# Reshaping an antibody against Agl13

The target is Agl13, a probable low-salt glycan biosynthesis epimerase from Haloferax volcanii.

Target sequence: MPNIHDVEVRDLQVNADQRGHLVEVFRSDWDEYEIDPEMSYYSMTYPGVVRAWHRHLEGQIDHFVCPKGRITVGIYDDREDSPTQGELDTFVIGEHNQQVIRIPGDCWHGFKAIGDEPSLLINYPTNLYDYEDPDEERIPYDDDRIPYDWNAEIHG

Starting antibody Fv: VH: QITLKESGPTLVKPTQTLTLTCTFSGFSLSTSGVGVGWLRQPPGKALEWLALIYWDDDKRYSPSLTSRLTISKDTSKNQVVLKMTNIDPVDTATYYCAHRGRPGYKGVFDYWGQGTLVTVSS VL: QSALTQPASVSGSPGQSITISCTGTSSDVGGYNYVSWYQQHPGKAPKLMIFKVSDRPSGISNRFSGSKSGNTASLTISGLQAEDEADYYCSSYTSRNTVFGGGTKLTVL

Predicted complex (target, then binder):
């Protein structure tokens, strides 16, 4: 269960047969998605690379899916009036765990590609990207304000 | 070489507003990730964090004192200013400013000023 | 928010090792790995000795080490020297707050 208010996780249905598999990543009849996406994009990220921290202040909601590879998604709630202000959520998603993570855009968010292959991220945000006046704030991935270490050692 | 120095009145009267200035060198508040904080230490007592301002003008205040505190910066002058309203004798303390945001040093104040004692008359 | 609990004083002889404890809660020391220790000599500003539970800043002697177990962090000073006599404060950084312990006076006998 997510710690942060309005963060949602949906398990994706993998429809497999002898030809391969198909995964629906968005349907407008999914109840938790009150606002329809306006666009979608993908990115490929090399192993070990962190893309964080970002936030959007004009109401954008992001939806992260990782159909190839594996990522750690990080979300930090710094919203002034949030009932979960100061909470942190992390999710590991990818081929091994196919989920979509719904992210309130005004929470700080990002991801790290983990494992040994590039990771494919699909996002379907609810706002169009404005190339002349982008709604994106950024702070360093190791910023003091967020008590999370993207590069913490993992021991098994 | 990072240095910070506190300045302001050493004696204030109850109900007045205390204004303290931190003047620093060896770093800039134009540098991403950098911040300056204020702390205090009543005579013979523990350190207490008051406020923090970051390079992008993001501000944090101690929950118990947030209604009385205002922090601001002047990046071109290498200064950070703390104002504390409605001063009371319990606010008598040595006040420090301190550097924050050194890469790899999350959550700490790594360089401190020498401190300035502020005495509130009774 | 919550004060961190430290012993009021500890003492040791030159060459010995001592440990100063810092007890918090699961919401600070237990829940975050951002515990730091500061040394303060009389009339001086605090000096950072340990951060991130066990990391030493450049220039800090390896006689100073840190650890934590559950809700208690510890500072250990080995090979005590006269100049180690000072007040020591632990601190915990949480999501939006920084809290300090009450301080420990170290006396070198």
């Amino acid at each position: 269960m997510p710690n942060i208010h309005d963060v949602e996780v949906r398990d994706l249905q993998v429809n497999a047969d002898q030809r391969g598999h198909l995964v629906e990543v968005f349907r407008s009849d999914w109840d938790e998605y009150e606002i329809d996406p306006e666009m979608s994009y993908y990115s490929m990220t090399y192993p070990g690379v962190v893309r964080a921290w970002h936030r959007h202040l004009e109401g954008q909601i992001d939806h992260f899916v990782c159909p190839k590879g594996r990522i750690t998604v990080g979300i930090y709630d710094d919203r002034e009036d949030s009932p979960t202000q100061g909470e942190l959520d992390t999710f590991v998603i990818g081929e091994h765990n196919q989920q979509v993570i719904r992210i309130p855009g005004d929470c700080w968010h990002g991801f790290k590609a983990i494992g040994d292959e590039p990771s494919l991220l699909i996002n379907y945000p609810t706002n169009l990207y404005d190339y002349e006046d982008p709604d994106e704030e950024r702070i360093p991935y190791d910023d003091d304000r967020i008590p999370y270490d993207w590069n913490a050692e993992i021991h098994g | 070489q990072i240095t910070l120095k506190e300045s302001g009145p050493t004696l204030v009267k109850p109900t007045q507003t205390l204004t303290l200035t931190c003047t620093f060198s060896g770093f800039s508040l134009s540098t991403s990730g950098v911040g300056v904080g204020w702390l205090r230490q009543p005579p013979g007592k523990a350190l207490e964090w008051l406020a923090l301002i970051y390079w992008d003008d993001d501000k944090r205040y101690s929950p118990s004192l947030t209604s009385r505190l205002t922090i601001s910066k002047d990046t071109s002058k290498n200064q950070v200013v703390l104002k504390m309203t409605n001063i009371d004798p319990v606010d008598t303390a040595t006040y420090y400013c301190a550097h924050r945001g050194r890469p790899g040093y999350k959550g700490v104040f790594d360089y401190w000023g020498q401190g300035t004692l502020v005495t509130v008359s009774s | 928010q919550s004060a961190l609990t430290q012993p009021a004083s500890v003492s040791g002889s030159p060459g010995q090792s001592i440990t100063i404890s810092c007890t918090g809660t699961s919401s600070d020391v237990g829940g975050y790995n951002y515990v730091s220790w500061y040394q303060q000599h009389p009339g001086k500003a605090p000096k950072l000795m340990i951060f991130k539970v066990s990391d030493r800043p450049s220039g800090i002697s390896n006689r100073f080490s840190g650890s934590k177990s559950g809700n208690t962090a510890s500072l250990t000073i080995s090979g005590l020297q006269a100049e180690d006599e000072a007040d020591y404060y632990c601190s915990s950084y949480t999501s939006r707050n920084t809290v300090f312990g009450g301080g420990t006076k170290l006396t070198v006998l």

All structures and binding outcomes here are computed predictions, not measurements. HC and LC mark the antibody's heavy and light chains, each numbered sequentially.

The starting design sits on a largely acidic surface. HC Tyr54, Arg100 and Gly107 meet target Asp144, while HC Lys106 and LC Tyr93 hydrogen-bond to the surrounding backbone. HC Asp56 and Asp58 pair with target Arg145, and HC Arg60 and LC Arg96 with target Asp78. LC Tyr32, Tyr34 and Tyr93 rest against target Pro147.

1. Q: Is the antibody predicted to be a worse binder after HC G33R, HC R100N and LC R96K? HC Gly33 grazes target Pro140 and Asp143, while HC Arg100 and LC Arg96 form salt bridges to target Asp144 and Asp78, respectively.

A: Yes, it is predicted to bind far worse, and the starting design stays. No reliable pose emerges. Removing a positive charge beside target Asp144 is a plausible cause, but any of the substitutions could contribute.

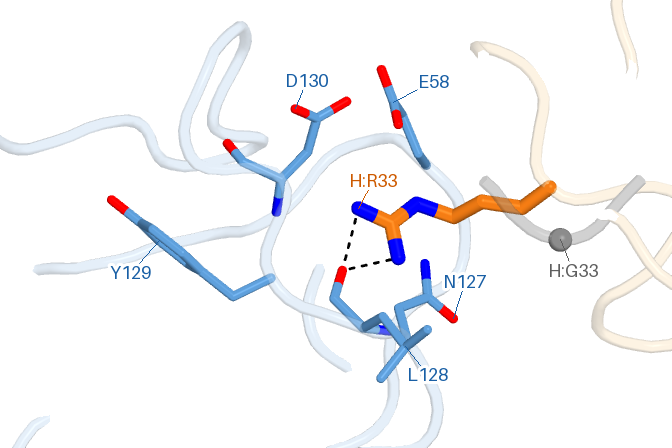
HC G33R with target Glu58 and Asn127 to Asp130; in close-ups, old side chains are gray, new ones orange and target residues blue. Here and below, any dashes link polar atoms that lie close in one sampled model; the discussion ignores those that don't recur across predictions.

2. Q: Do HC G33Y, HC K106R, LC Y34W and LC Y93D damage modelled binding? HC Gly33 lies at the interface's edge, HC Lys106 and LC Tyr93 bond to the target backbone, and both LC tyrosines touch target Pro147.

A: They do; predicted binding suffers badly, and the set is dropped. The resulting pose is uncertain. An aspartate at LC 93 may both sacrifice ring packing and repel target Asp144.

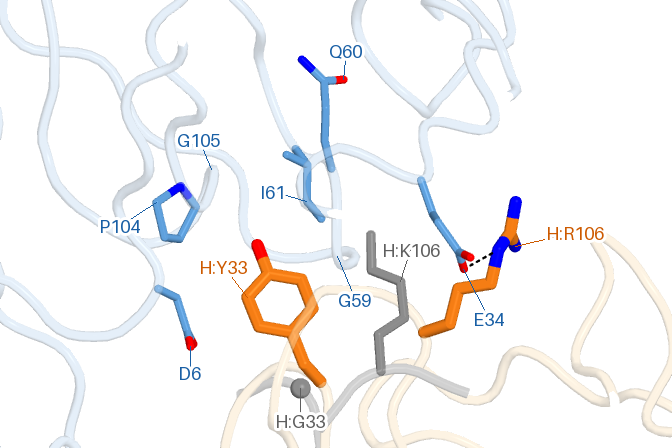
HC K106R and G33Y, with target residues including Glu34, Gln60 and Pro104.

3. Q: Would HC R102W with LC G24A, G31A and N33K be expected to mature affinity? None of the original residues keeps in contact with the target.

A: Yes, predicted affinity rises greatly, making this the best design so far. LC Ala31 settles against target Gly86, and LC Lys33 brushes target Leu88, Pro147 and Tyr148. LC Ser95 and Arg96 gain hydrogen bonds to target Asp78, though some HC packing is lost. A closer LC fit may explain the gain, which belongs to the group as a whole.

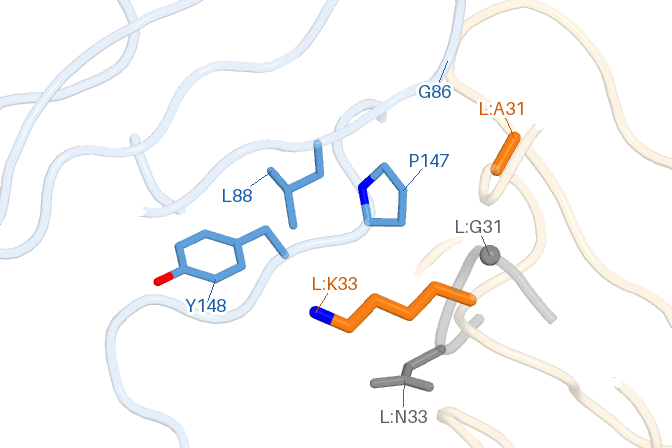
LC N33K and G31A with target Gly86, Leu88, Pro147 and Tyr148.

4. Q: Consider HC W102Y, P103G and G104N, at loop positions with no lasting target contact. Do they raise, lower or preserve computed binding?

A: They preserve predicted binding and are not kept. HC Tyr102 and the backbone of HC Gly103 now reach target Asp144. However, HC Tyr54 lets go of that residue and HC Arg60 loses its salt bridge, so gains and losses may cancel.

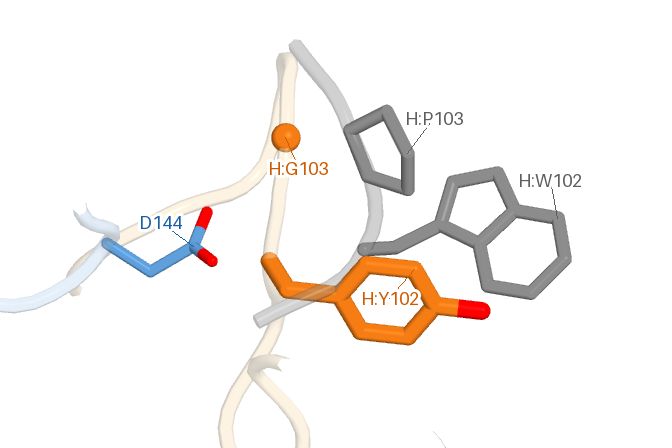
HC W102Y and P103G with target Asp144.

5. Q: Is the antibody predicted to bind worse after LC Y93M, T94Q and S95M? LC Tyr93 contacts target Asp144, Arg145 and Pro147, LC Thr94 skims target Tyr76 and Arg145, and LC Ser95 hydrogen-bonds to target Tyr76 and Asp78.

A: Yes, modelled binding is far worse, so the set is discarded. There is no trustworthy pose to inspect, but methionine cannot reproduce the hydrogen bonds of either hydroxyl, and larger side chains may crowd this loop.

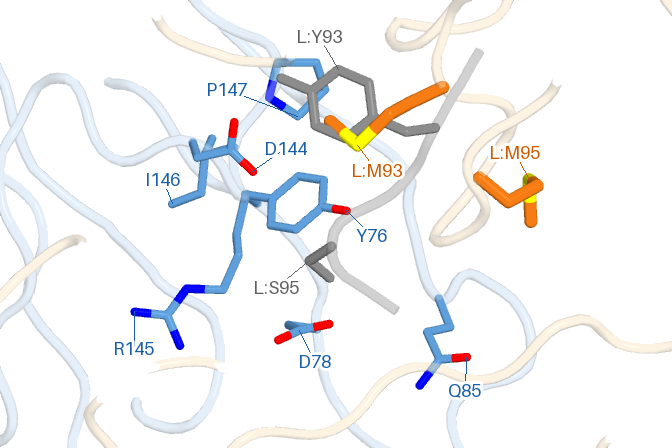
LC Y93M and S95M with target residues including Tyr76, Asp78, Asp144 and Pro147.

6. Q: Do HC W102Y and LC T98Q harm predicted binding? Neither old residue has a regular partner on the target.

A: They don't; computed binding is stable, and the best design so far stands. Neither replacement engages the target. LC Asp28 now touches target Glu87, where like charges may offset any packing benefit.

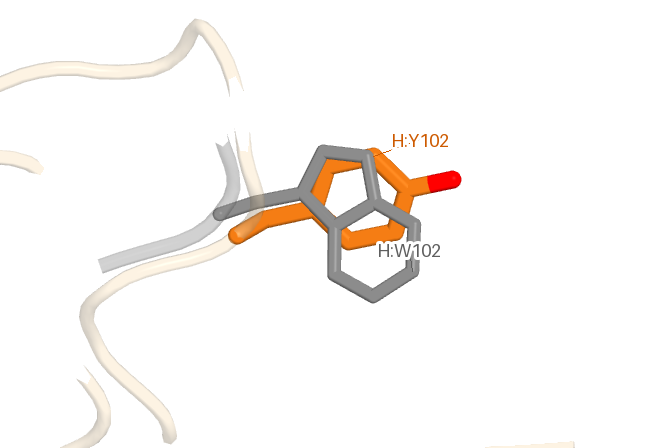
HC W102Y, with no target residue near enough to draw.

7. Q: Would HC K59E, T66K and W102Y with LC A31M be expected to mature affinity? Of the outgoing residues, only LC Ala31 consistently touches the target, at Gly86.

A: Yes, predicted affinity improves slightly, and all the substitutions carry forward. HC Lys66, a framework residue, forms a salt bridge with target Glu80, and LC Ser95 gains a hydrogen bond to target Gln85. LC Met31 gives up the alanine's contact. The added charge pair plausibly helps, though it is not tested alone.

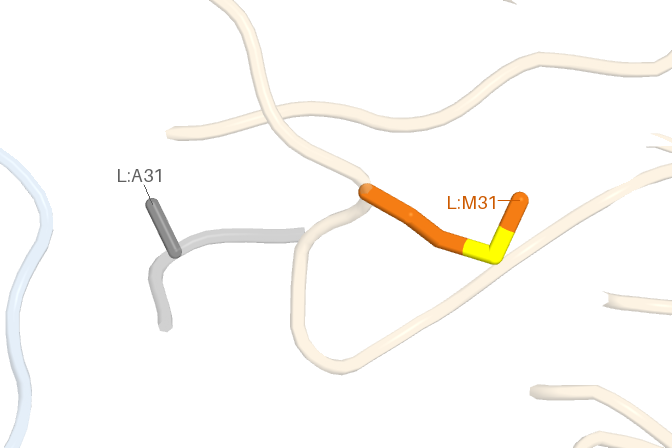
LC A31M, with no target residue within drawing range.

8. Q: Consider HC Y54Q, R100K and V108H. Does modelled binding rise, fall or hold? All three old residues meet target Asp144: HC Tyr54 by a hydrogen bond, HC Arg100 by a salt bridge and HC Val108 only faintly.

A: Predicted binding falls sharply, and the set is left behind. No dependable pose results. Lysine keeps the positive charge, which suggests that charge alone cannot hold this site together when its shape and hydrogen bonding change.

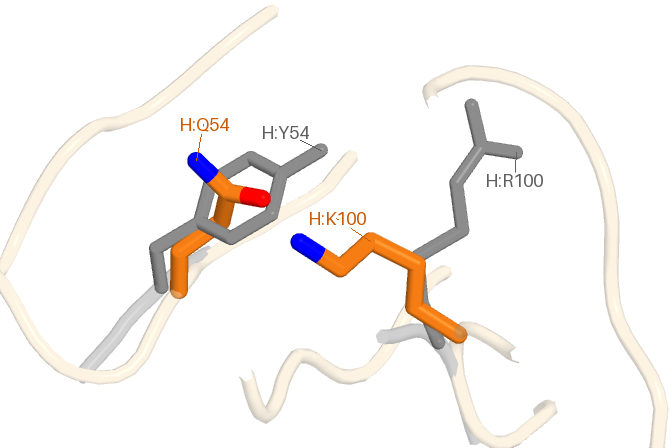
HC Y54Q and R100K, with no target residue close enough to show.

9. Q: Is the antibody expected to be a worse binder after LC M31T? The methionine makes no sustained target contact.

A: No, it is predicted to bind about the same, and methionine stays. Threonine does not engage the target either, which may explain the tie. New contacts elsewhere, including LC Lys52 against target Asp149, bring no clear benefit.

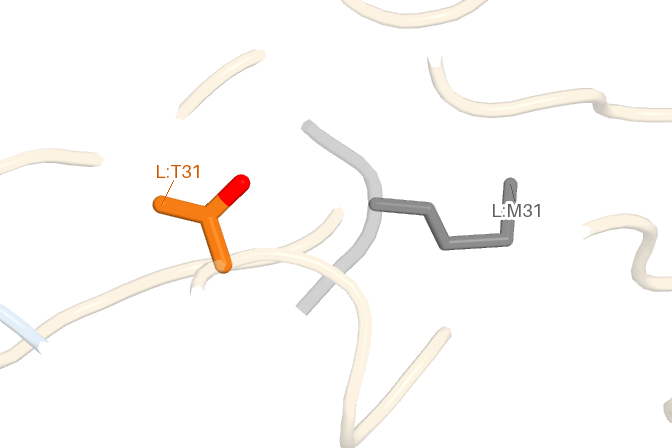
LC M31T, with no target residue near enough to appear.

10. Q: Do HC Y102K and LC M31V, K33R and S36N damage computed binding? LC Lys33 lightly touches target Leu88, Pro147 and Tyr148; the others have no persistent contacts.

A: They don't; predicted binding improves slightly, giving a new best design so far. LC Val31 lies against target Gly86 and Glu87, and LC Arg33 against target Leu88, while HC Arg100 loses some packing. Better coverage of that target strand may be the reason, although the substitutions cannot be separated.

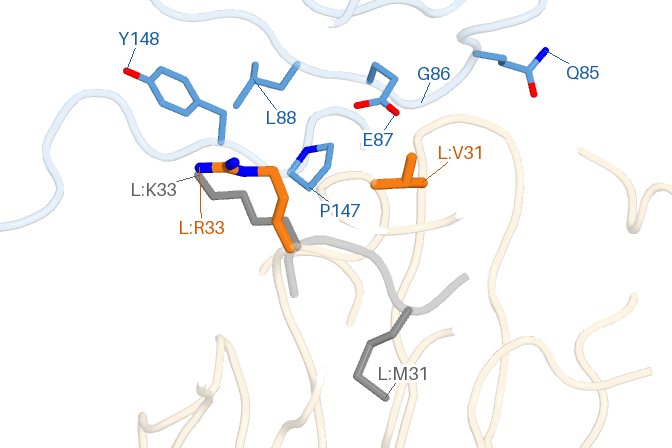
LC K33R and M31V with target Gln85 to Leu88, Pro147 and Tyr148.

11. Q: Would HC G33N with the reversion LC N36S be expected to mature affinity? At this point, neither old residue holds a target contact.

A: No, predicted affinity stays flat, and neither is adopted. HC Asn33 hydrogen-bonds to the backbone of target Asp142 and Asp144, but HC Lys106 loses its own bond to target Asp142. The asparagine may largely be trading one polar interaction for another.

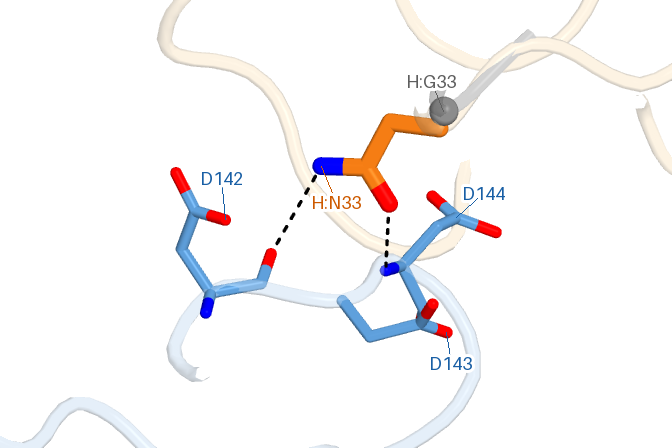
HC G33N with target Asp142, Asp143 and Asp144.

12. Q: Consider LC Y34F and S95K. Do they raise, lower or preserve modelled binding? LC Tyr34 rests on target Pro147 and Tyr148 and bonds to the backbone of target Asp149. LC Ser95 nestles among target Tyr76, Asp78 and Arg145.

A: They lower predicted binding and are rejected. LC Phe34 keeps the ring contacts but lacks the hydroxyl for the backbone bond. LC Lys95 loses serine's hydrogen bonds and only grazes the surface, and the HC Lys66 salt bridge disappears. These lost polar contacts probably outweigh any benefit from extra positive charge.

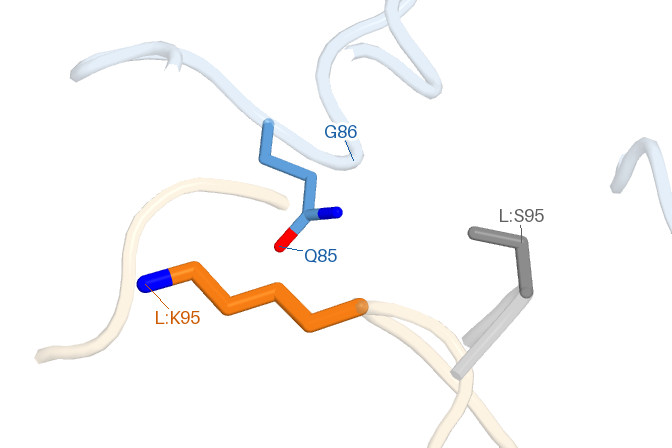
LC S95K with target Gln85 and Gly86.

13. Q: Is predicted binding worse after LC N36S and V53D? Neither outgoing residue reliably reaches the target.

A: No, computed binding is about the same, and the best design so far is unchanged. The replacements also stay out of contact. Small shifts elsewhere may balance: LC Arg33 bonds to the backbone of target Gly86, while LC Val31 leaves target Glu87.

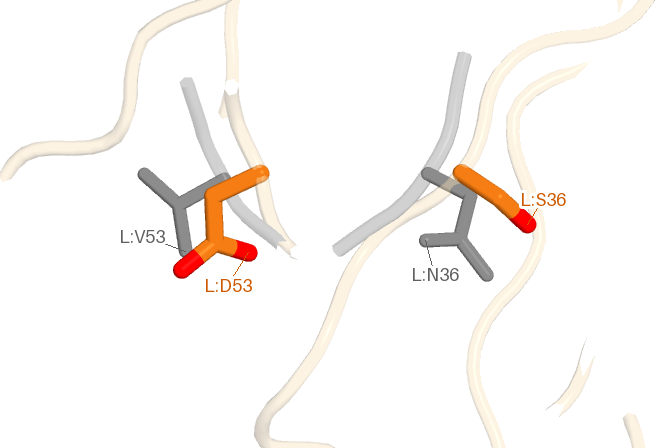
LC N36S and V53D, with no target residue close enough to draw.

14. Q: Does HC G101R damage modelled binding? The glycine makes only glancing contact with target Asp144.

A: It does; predicted binding suffers slightly, so glycine stays. Arginine forms no salt bridge and still only skims target Asp144. HC Pro103 and Lys106 gain contacts, but HC Tyr54 loses target Asp144 and HC Trp55 loses target Pro140. The added bulk may disturb that aromatic packing.

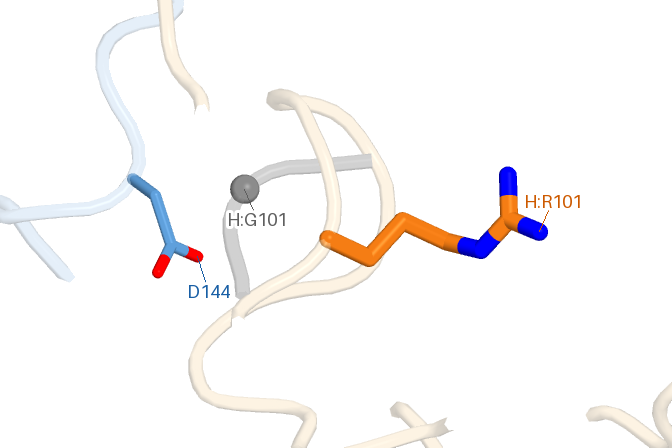
HC G101R with target Asp144.

The best design overall comes from step 10 and is predicted to bind far better than the start, with a confidently modelled interface. It carries HC K59E, T66K and R102K, plus LC G24A, G31V, N33R and S36N.

Final sequence: VH: QITLKESGPTLVKPTQTLTLTCTFSGFSLSTSGVGVGWLRQPPGKALEWLALIYWDDDERYSPSLKSRLTISKDTSKNQVVLKMTNIDPVDTATYYCAHRGKPGYKGVFDYWGQGTLVTVSS VL: QSALTQPASVSGSPGQSITISCTATSSDVGVYRYVNWYQQHPGKAPKLMIFKVSDRPSGISNRFSGSKSGNTASLTISGLQAEDEADYYCSSYTSRNTVFGGGTKLTVL

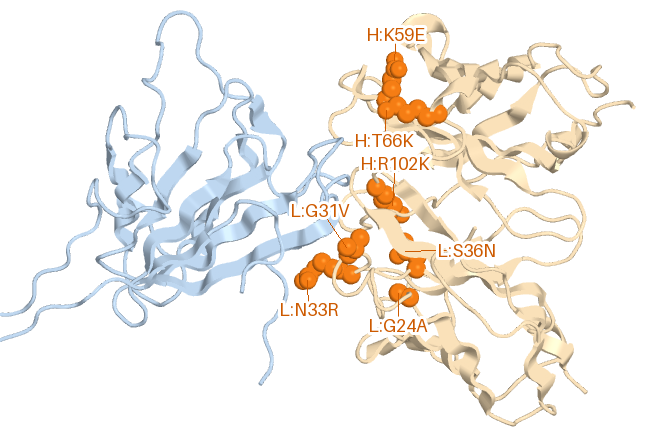
The final complex, with the target pale blue, the antibody pale orange and side chains that differ from the start as orange spheres.

What does Agl13 want from a binder? The predictions favor an intact polar network around target Asp144 and Arg145: tyrosine at HC 54, arginine at HC 100, aspartates at HC 56 and 58, and lysine at HC 106 to reach the backbone. Around target Pro147, they favor tyrosines at LC 34 and 93, which supply both rings and hydroxyls. Target Asp78 suits a small hydrogen-bonding serine at LC 95, supported by arginines at HC 60 and LC 96.

The predicted gains come with grouped changes at the rim, including valine at LC 31 and arginine at LC 33 along target Gly86 to Leu88, and lysine at HC 66 opposite target Glu80. HC 102 accepts varied side chains. The predictions argue against replacing several core contacts at once, and against putting long positive side chains at HC 101 or LC 95 simply because the target surface is acidic.